# Side-chain swaps in a nanobody designed against UPF0235 protein KC474_07105

Target, UPF0235 protein KC474_07105 from unclassified Cyanobacteriota: MIVVRSYKTGALLPVKVVPNSSQSCIDVPEAGDTALRVRVQAVPDKGQANTAVCRLLASVLAVPKQSVVVHRGQTSRQKQIWVSTLTPAQVLEALHAAIGGEGRLVLG

Starting nanobody (both chains numbered sequentially): QVQLQESGGGLVQAGGSLRLSCATSTHTLSRYVMAWFRQAPGKEREFVAVLGARSGRTDYANSVKNRFTISRDNAKNTVYLQMNSLKPEDTAVYYCAAFLTSSVLISLDNFDNWGQGTQVTVSS

Co-folded model of the target and the binder:
């Protein structure tokens, strides 16, 4: 289960970063997942991977890139990402729309 | 809709333990996200613990980590909150909550079924 929580004016999203990938994408969540798996082409250098993850999430969530920051886990593949301009419900809606496909991940 | 009834609240001294129970009206308890919330006088209701549907994954508020454990017994259609090392700050009405979902992406705002609550009082 992946839990999106209220934090200040926005939401915290748990993320697991997979650096050095062939493409930038968000994996379809699986049963038992506790973080959203985010793949980036950037090398595992913490600054590059963090920038790539925040850019990808800002694009997926349709928000300014400055509103998406690493709140916790700056040096870990397990991160808490703060989206300062969206509620948890808005983050869920945008993620469900972006991760559409077969199975039970359709908004609904 | 699922009906929820909490029990096991009471008065306990600081450092003590208590187990809360939440009896549910469903025979398919594993299909629900189950949680405990609490509300102290004059405060907003706050998250305590959550147990995921299917996988049984758990998560906790920072204030209760390593002291409280959420669990379920599907044969008894009951959810538990084991509370250890209790502090006066844990004094509150404790509520069981549930929602039915097929999604692994959840918000703590999604709970639409609530019990009546059980009082826990921790004396110093």
């Amino acid at each position: 289960m992946i839990v999106v929580r209220s934090y200040k004016t926005g939401a915290l999203l748990p993320v697991k970063v997979v650096p050095n990938s062939s493409q930038s994408c968000i994996d379809v969540p699986e049963a038992g997942d506790t973080a959203l798996r985010v793949r980036v082409q950037a090398v595992p250098d913490k600054g590059q991977a963090n920038t790539a993850v925040c850019r990808l999430l800002a694009s997926v969530l349709a928000v300014p890139k400055q509103s998406v920051v690493v709140h916790r886990g700056q040096t870990s593949r397990q991160k808490q990402i703060w989206v300062s301009t969206l509620t948890p419900a808005q983050v869920l809606e945008a993620l469900h729309a972006a991760i559409g496909g077969e199975g039970r991940l359709v908004l609904g | 809709q699922v009906q929820l009834q909490e029990s096991g609240g009471g008065l306990v001294q600081a450092g003590g333990s208590l187990r809360l129970s939440c009896a549910t009206s469903t025979h398919t308890l594993s299909r629900y996200v189950m949680a405990w919330f609490r509300q102290a006088p004059g405060k907003e209701r706050e998250f305590v613990a959550v147990l995921g549907a299917r996988s049984g994954r758990t998560d906790y508020a920072n204030s209760v980590k390593n002291r409280f454990t959420i669990s379920r017994d599907n044969a008894k259609n009951t959810v538990y909150l084991q509370m250890n090392s209790l502090k006066p700050e844990d004094t509150a009405v404790y509520y069981c909550a549930a929602f039915l979902t097929s999604s692994v992406l959840i918000s703590l705002d999604n709970f639409d079924n609530w019990g009546q609550g059980t009082q826990v009082t921790v004396s110093s």

All structures and binding changes below were computational predictions, not experimental observations.

## 1. Leu105→Val/Ile106→Ser

In simulations, the Leu105→Val/Ile106→Ser mutant was predicted to bind less favorably than the reference, initially the starting nanobody. In CDR3, Leu105 had rested against target Ile2, Leu92 and Leu95, while Ile106 touched Met1 and Val3 and hydrogen-bonded, backbone to backbone, with Ile2 and Val4. The mutant had no reliable pose, possibly reflecting lost hydrophobic bulk.

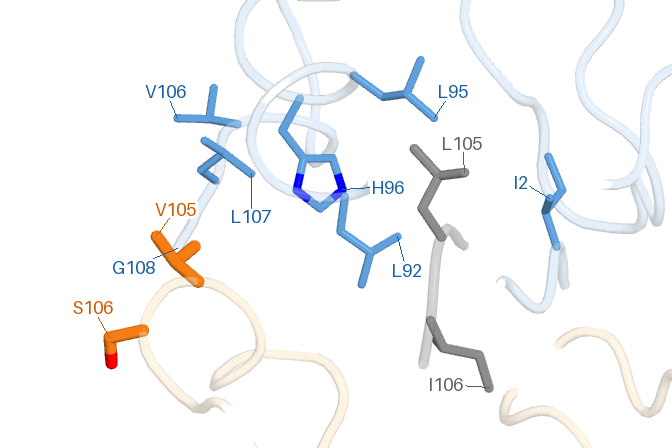
Leu105→Val/Ile106→Ser overlaid on the reference pose near target Ile2, Leu92 and Leu95, with old side chains gray, new ones orange and target residues blue. In every panel, a dashed line is a polar contact in that particular model; the description keeps to bonds found in a majority of the models.

## 2. Asp59→Trp

The predicted interaction with the target suffered on swapping Asp59→Trp. Asp59, in CDR2, had formed a salt bridge with target Arg5. Tryptophan is bulky and cannot supply that charge, and no dependable binding arrangement emerged.

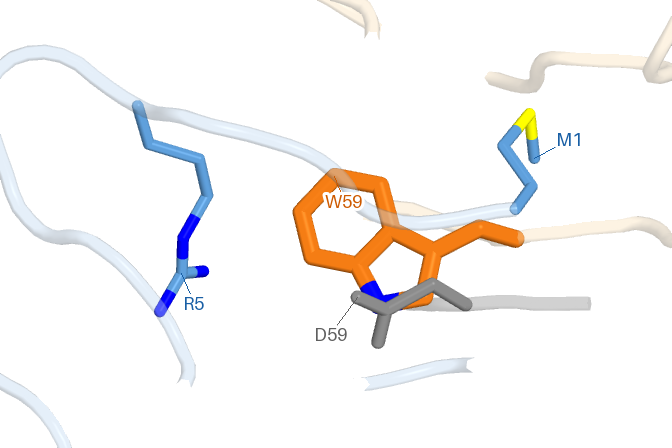
Asp59→Trp with target Met1 and Arg5.

## 3. Arg57→Ser

The Arg57→Ser complex was predicted to hold together more tightly than the reference. The CDR2 arginine had lain against target Gly32 and hydrogen-bonded to its backbone, whereas serine bonded to the backbone of Met1. A short side chain may have fitted more easily beside the target's N-terminus. This mutant became the reference.

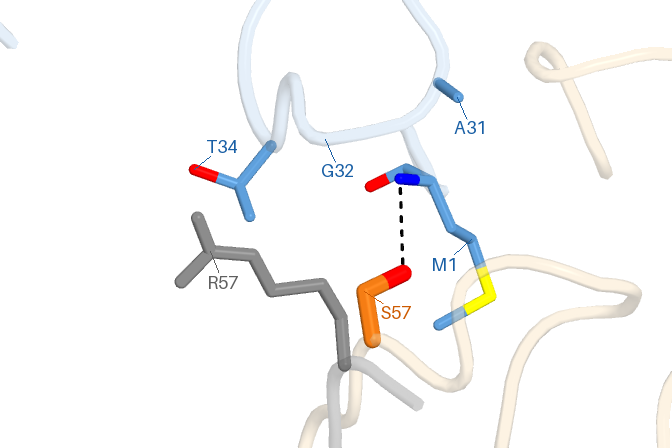
Arg57→Ser with target Met1, Ala31, Gly32 and Thr34.

## 4. Ser30→Arg

In simulations, the Ser30→Arg mutant was computed to bind about as favorably as the reference. Neither residue at this CDR1 position made lasting contact with the target, and the swap was not kept.

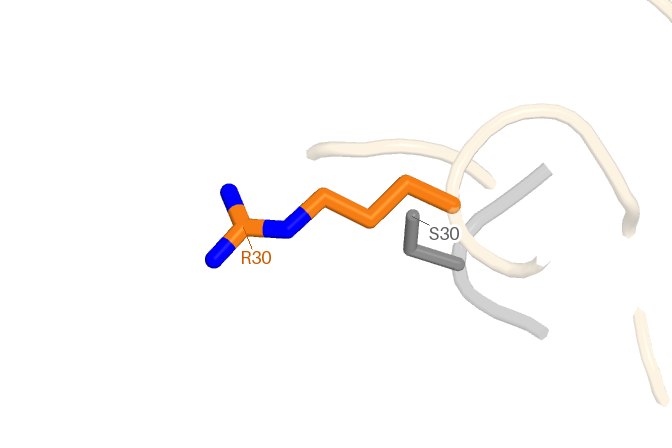
Ser30→Arg, with no target residue near enough to draw.

## 5. Gly52→Met

The modelled interaction suffered greatly with Gly52→Met. Gly52, in CDR2, had only grazed target Met1. The mutant could not be placed with confidence, suggesting too little room for a long side chain.

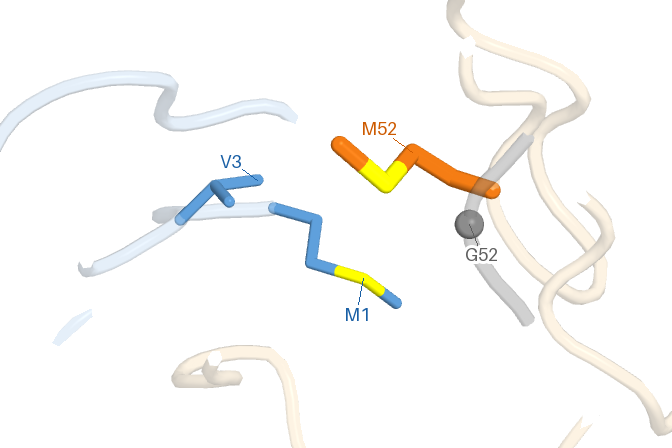
Gly52→Met with target Met1 and Val3.

## 6. Ser107→Ala

The Ser107→Ala mutant was predicted to bind more tightly than the reference, and replaced it. In CDR3, serine had only brushed target Val4, Pro88 and Leu92; alanine settled against helical Pro88 and Leu92, a nonpolar surface that probably suited a methyl group better than a hydroxyl.

Elsewhere, binder Leu108 gained a backbone hydrogen bond with target Val4, Asp59 reached Val3, and Ser57 traded its bond to Met1 for packing. Binder Ser103 and Leu105 lost their contacts with His96.

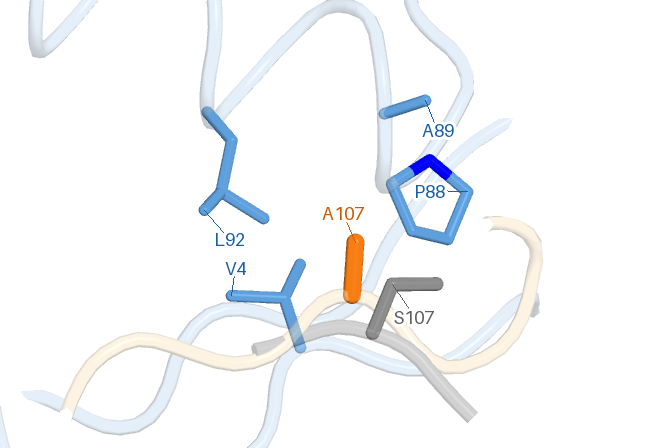
Ser107→Ala with target Val4, Pro88, Ala89 and Leu92.

## 7. Gly52→Asn/Leu105→Ile

In simulations, the Gly52→Asn/Leu105→Ile mutant was predicted to bind more favorably than the reference. Asn52, like glycine, scarcely met target Met1. Ile105 retained leucine's contacts with Ile2 and Leu92 and added Pro29 and Leu95. Binder Ser103 regained its hydrogen bond to His96, and Val104 now leaned on Ile2. Fuller hydrophobic packing was a plausible cause, although neither swap was tested alone. Both entered the reference.

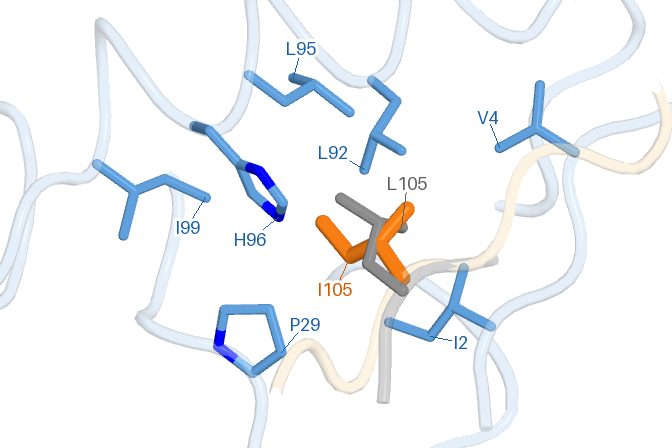
Leu105→Ile with target Ile2, Pro29, Leu92, Leu95 and their neighbors.

## 8. Leu51→Tyr

The computed interaction suffered with Leu51→Tyr. Neither side chain at this CDR2 position engaged the target steadily, and neighboring Asn52 actually gained packing against target Met1. The contacts did not explain the decline.

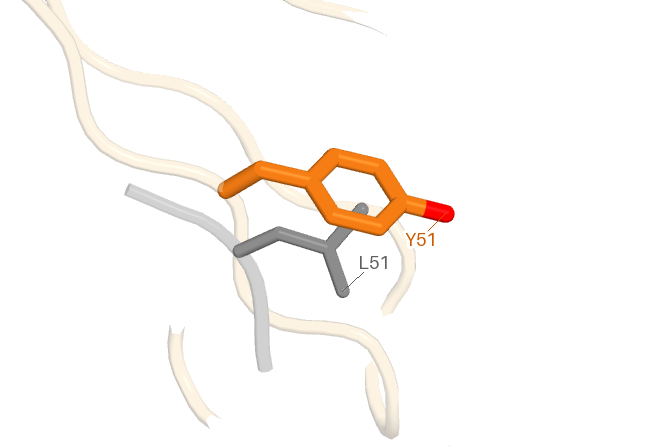
Leu51→Tyr, with no target residue within drawing range.

## 9. Thr58→Ser/Asp109→Ser

The Thr58→Ser/Asp109→Ser complex was predicted to be far less tight than the reference. Position 58, in CDR2, remained marginal to target Met1. Asp109, in CDR3, had lain against Pro88 and Ala89 and hydrogen-bonded to the Ala89 backbone; serine only skimmed them. Binder Ile106 gained contact with Val3, but Asp59 lost it, and Val104 lost its packing against Ile2. The loss of contact with the helix was the likelier cause, though not isolated.

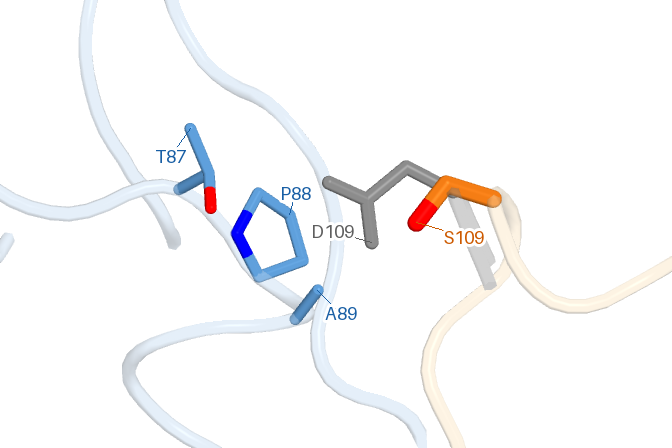
Asp109→Ser with target Thr87, Pro88 and Ala89.

## 10. Asn52→Val/Ile105→Phe

In simulations, the Asn52→Val/Ile105→Phe mutant was computed to bind much less favorably than the reference and lacked a credible pose. A rigid ring may have overfilled the site Ile105 occupied among target Ile2, Pro29, Leu92 and Leu95, but branched valine beside Met1 could also have contributed.

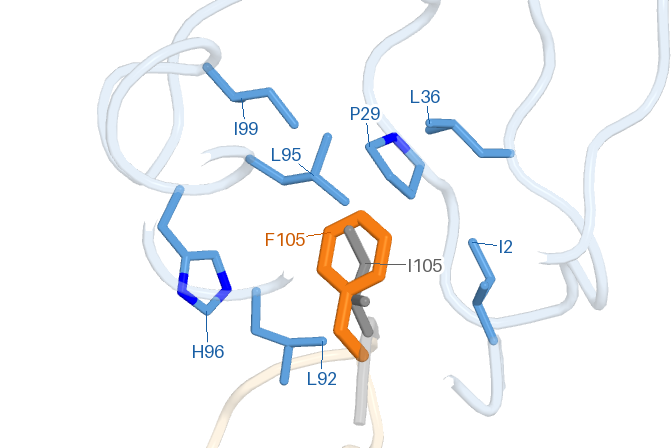
Ile105→Phe with target Ile2, Pro29, Leu36, Leu92 and Leu95.

## 11. Asp59→Gly

The predicted interaction suffered severely with Asp59→Gly. Glycine removed the side chain that had paired with target Arg5 and touched Val3, and the nanobody's placement became uncertain. As with tryptophan, the missing charge offered an explanation.

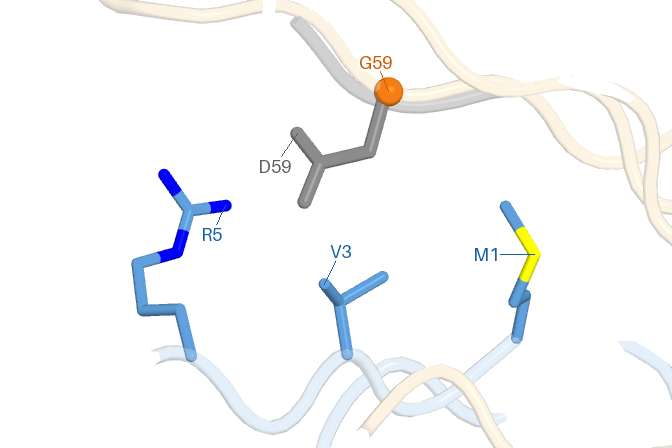
Asp59→Gly overlaid on the reference pose, with target Met1, Val3 and Arg5.

## 12. Val104→Ser/Leu108→Ile

The Val104→Ser/Leu108→Ile mutant was modelled as binding less tightly than the reference. Both CDR3 positions kept their backbone hydrogen bonds, but Ser104 lost valine's packing against target Ile2, Pro29 and Glu30, and Ile108 retained Arg5 while losing Val3. Binder Ile105 also lost Leu95. New contacts from binder Tyr60 to Arg5 and Ala107 to Ala89 apparently did not compensate.

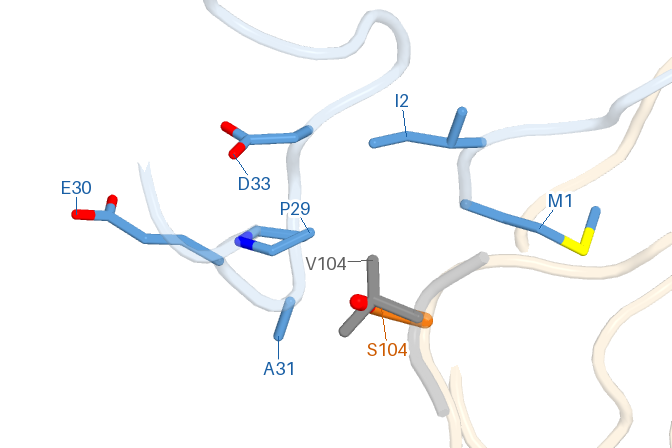
Val104→Ser with target Ile2, Pro29, Glu30 and nearby residues.

## 13. Asn110→Asp

In simulations, the Asn110→Asp mutant was predicted to bind less favorably than the reference. Both CDR3 residues rested on target Ala89. The binder's Tyr60 backbone gained a hydrogen bond to Arg5, while Ile105 lost Leu95. A further negative charge beside binder Asp109 may have been unfavorable against this nonpolar surface.

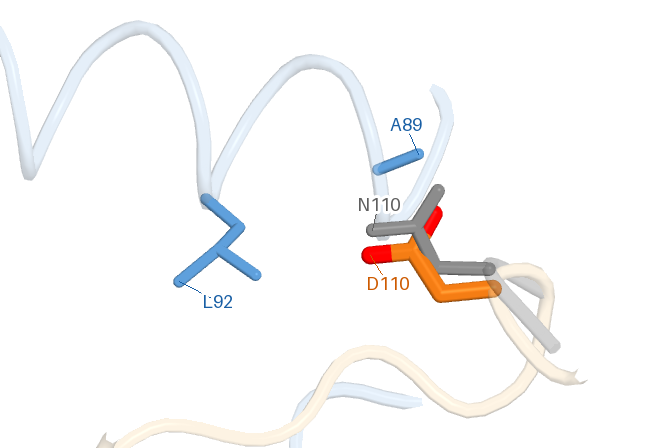
Asn110→Asp with target Ala89 and Leu92.

## 14. Ile105→Ser/Ile106→Val

The computed interaction suffered heavily with Ile105→Ser/Ile106→Val, and no trustworthy pose remained. Serine put a small polar group where Ile105 had filled the target's hydrophobic site, and valine shortened the side chain that had touched Met1. Either could have loosened CDR3.

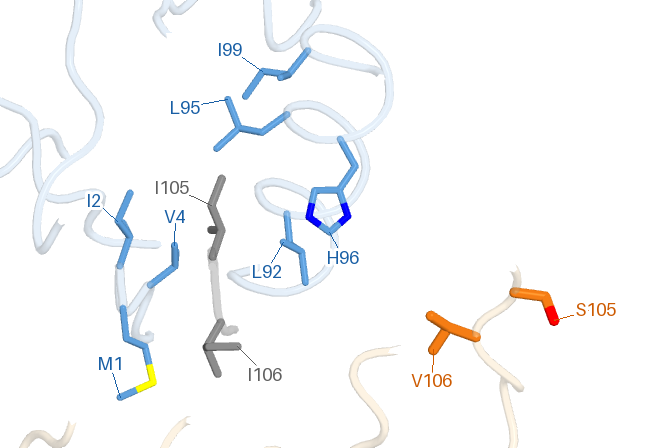
Ile105→Ser/Ile106→Val overlaid on the reference pose, with target Met1, Ile2, Leu92 and Leu95.

## 15. Ser57→Tyr/Ile105→Tyr

The Ser57→Tyr/Ile105→Tyr mutant was predicted to bind far less tightly than the reference, with no well-defined pose. Large rings replaced both the serine against target Met1 and the isoleucine against Ile2, Pro29, Leu92 and Leu95. Crowding at either site was plausible.

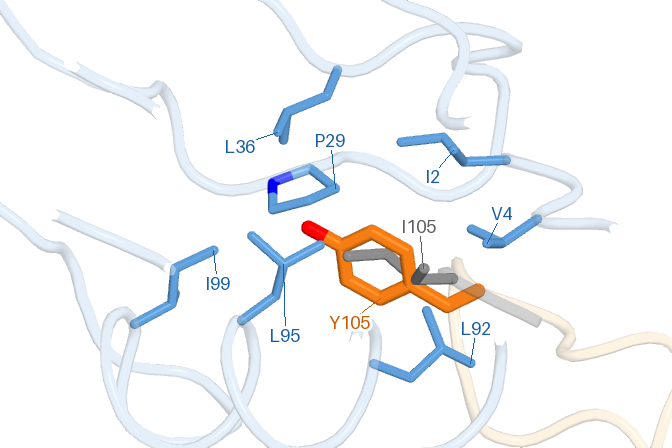
Ile105→Tyr with target Ile2, Pro29, Leu92, Leu95 and surrounding residues.

## 16. Asp59→Asn

In simulations, the Asp59→Asn mutant was computed to bind far less favorably than the reference. Asparagine preserved the contact with target Val3 and hydrogen-bonded to Arg5, but could not form a salt bridge. Because the two side chains are nearly the same shape, this pointed to the charge itself.

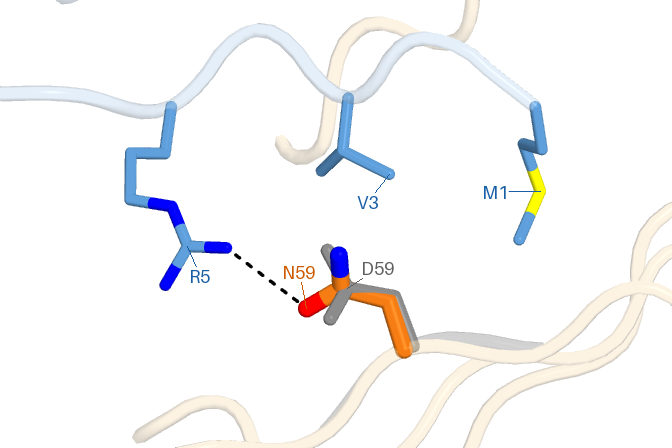
Asp59→Asn with target Met1, Val3 and Arg5.

## 17. Ser57→Ile

The modelled interaction suffered with Ser57→Ile. Both residues lay against target Met1, so the contacts gave no clear reason. Together with the arginine comparison, the result suggested a preference for a small residue.

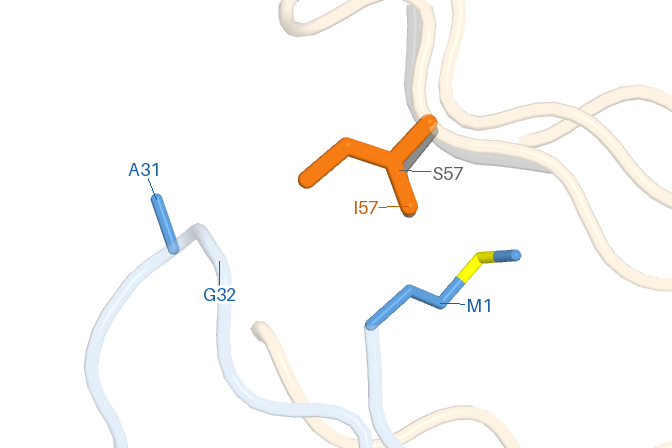
Ser57→Ile with target Met1, Ala31 and Gly32.

## 18. Val104→Gly/Leu108→Ile

The Val104→Gly/Leu108→Ile complex was predicted to be much less tight than the reference. Gly104 kept the backbone bond to target Ile2 but lost the packing against Ile2, Pro29 and Glu30. Ile108 reproduced leucine's contacts, and binder Ser103 gained packing against His96. Mutant 12 differed only in having Ser104 and declined less, implicating glycine's absent side chain or its flexibility.

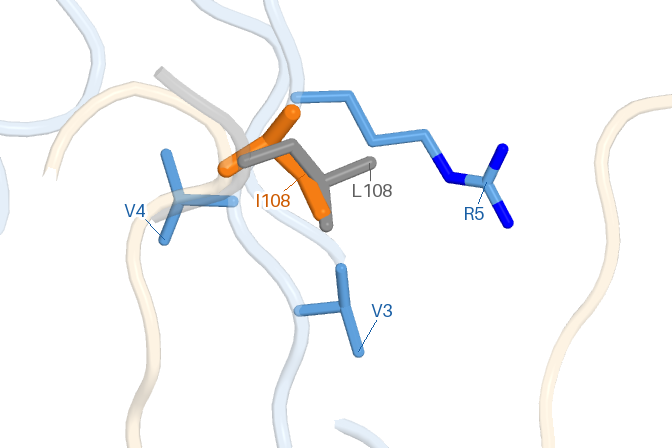
Leu108→Ile with target Val3, Val4 and Arg5.

## Final design and preferences of the target

The best design was mutant 7, which carried Gly52→Asn/Arg57→Ser/Leu105→Ile/Ser107→Ala. It had a confidently modelled interface and was predicted to bind far better than the starting nanobody.

Final sequence: QVQLQESGGGLVQAGGSLRLSCATSTHTLSRYVMAWFRQAPGKEREFVAVLNARSGSTDYANSVKNRFTISRDNAKNTVYLQMNSLKPEDTAVYYCAAFLTSSVIIALDNFDNWGQGTQVTVSS

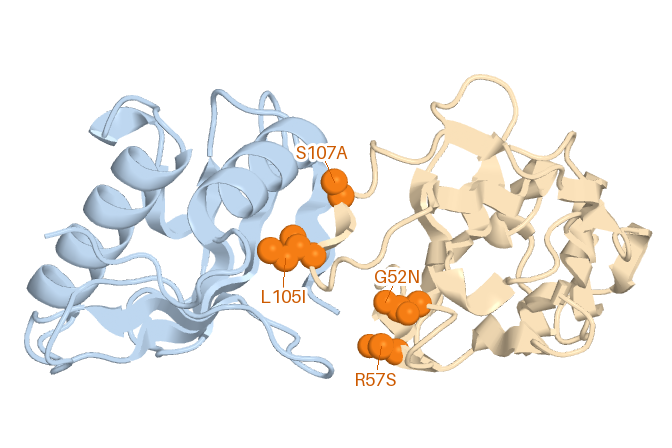
The final complex, with the target pale blue, the binder pale orange and side chains differing from the start as orange spheres.

The predictions favored a CDR3 that paired with the target's N-terminal strand, at Ile2 and Val4, through the backbones of binder residues 104, 106 and 108, each bearing an aliphatic side chain. Binder Ile105 filled the hydrophobic site formed by Ile2, Pro29, Leu92 and Leu95, and a small nonpolar Ala107 suited Pro88 and Leu92. Binder Asp109 and a neutral Asn110 met the helix at Ala89. In CDR2, the predictions favored a negative charge at 59 facing target Arg5 and a small residue at 57 beside Met1.

They disfavored removing the charge at 59, adding one at 110, and introducing Tyr51, Met52 or Ile57. On the evidence of paired swaps only, they also argued against aromatic or small polar residues at 105 and against shortening residues 104, 106 or 109.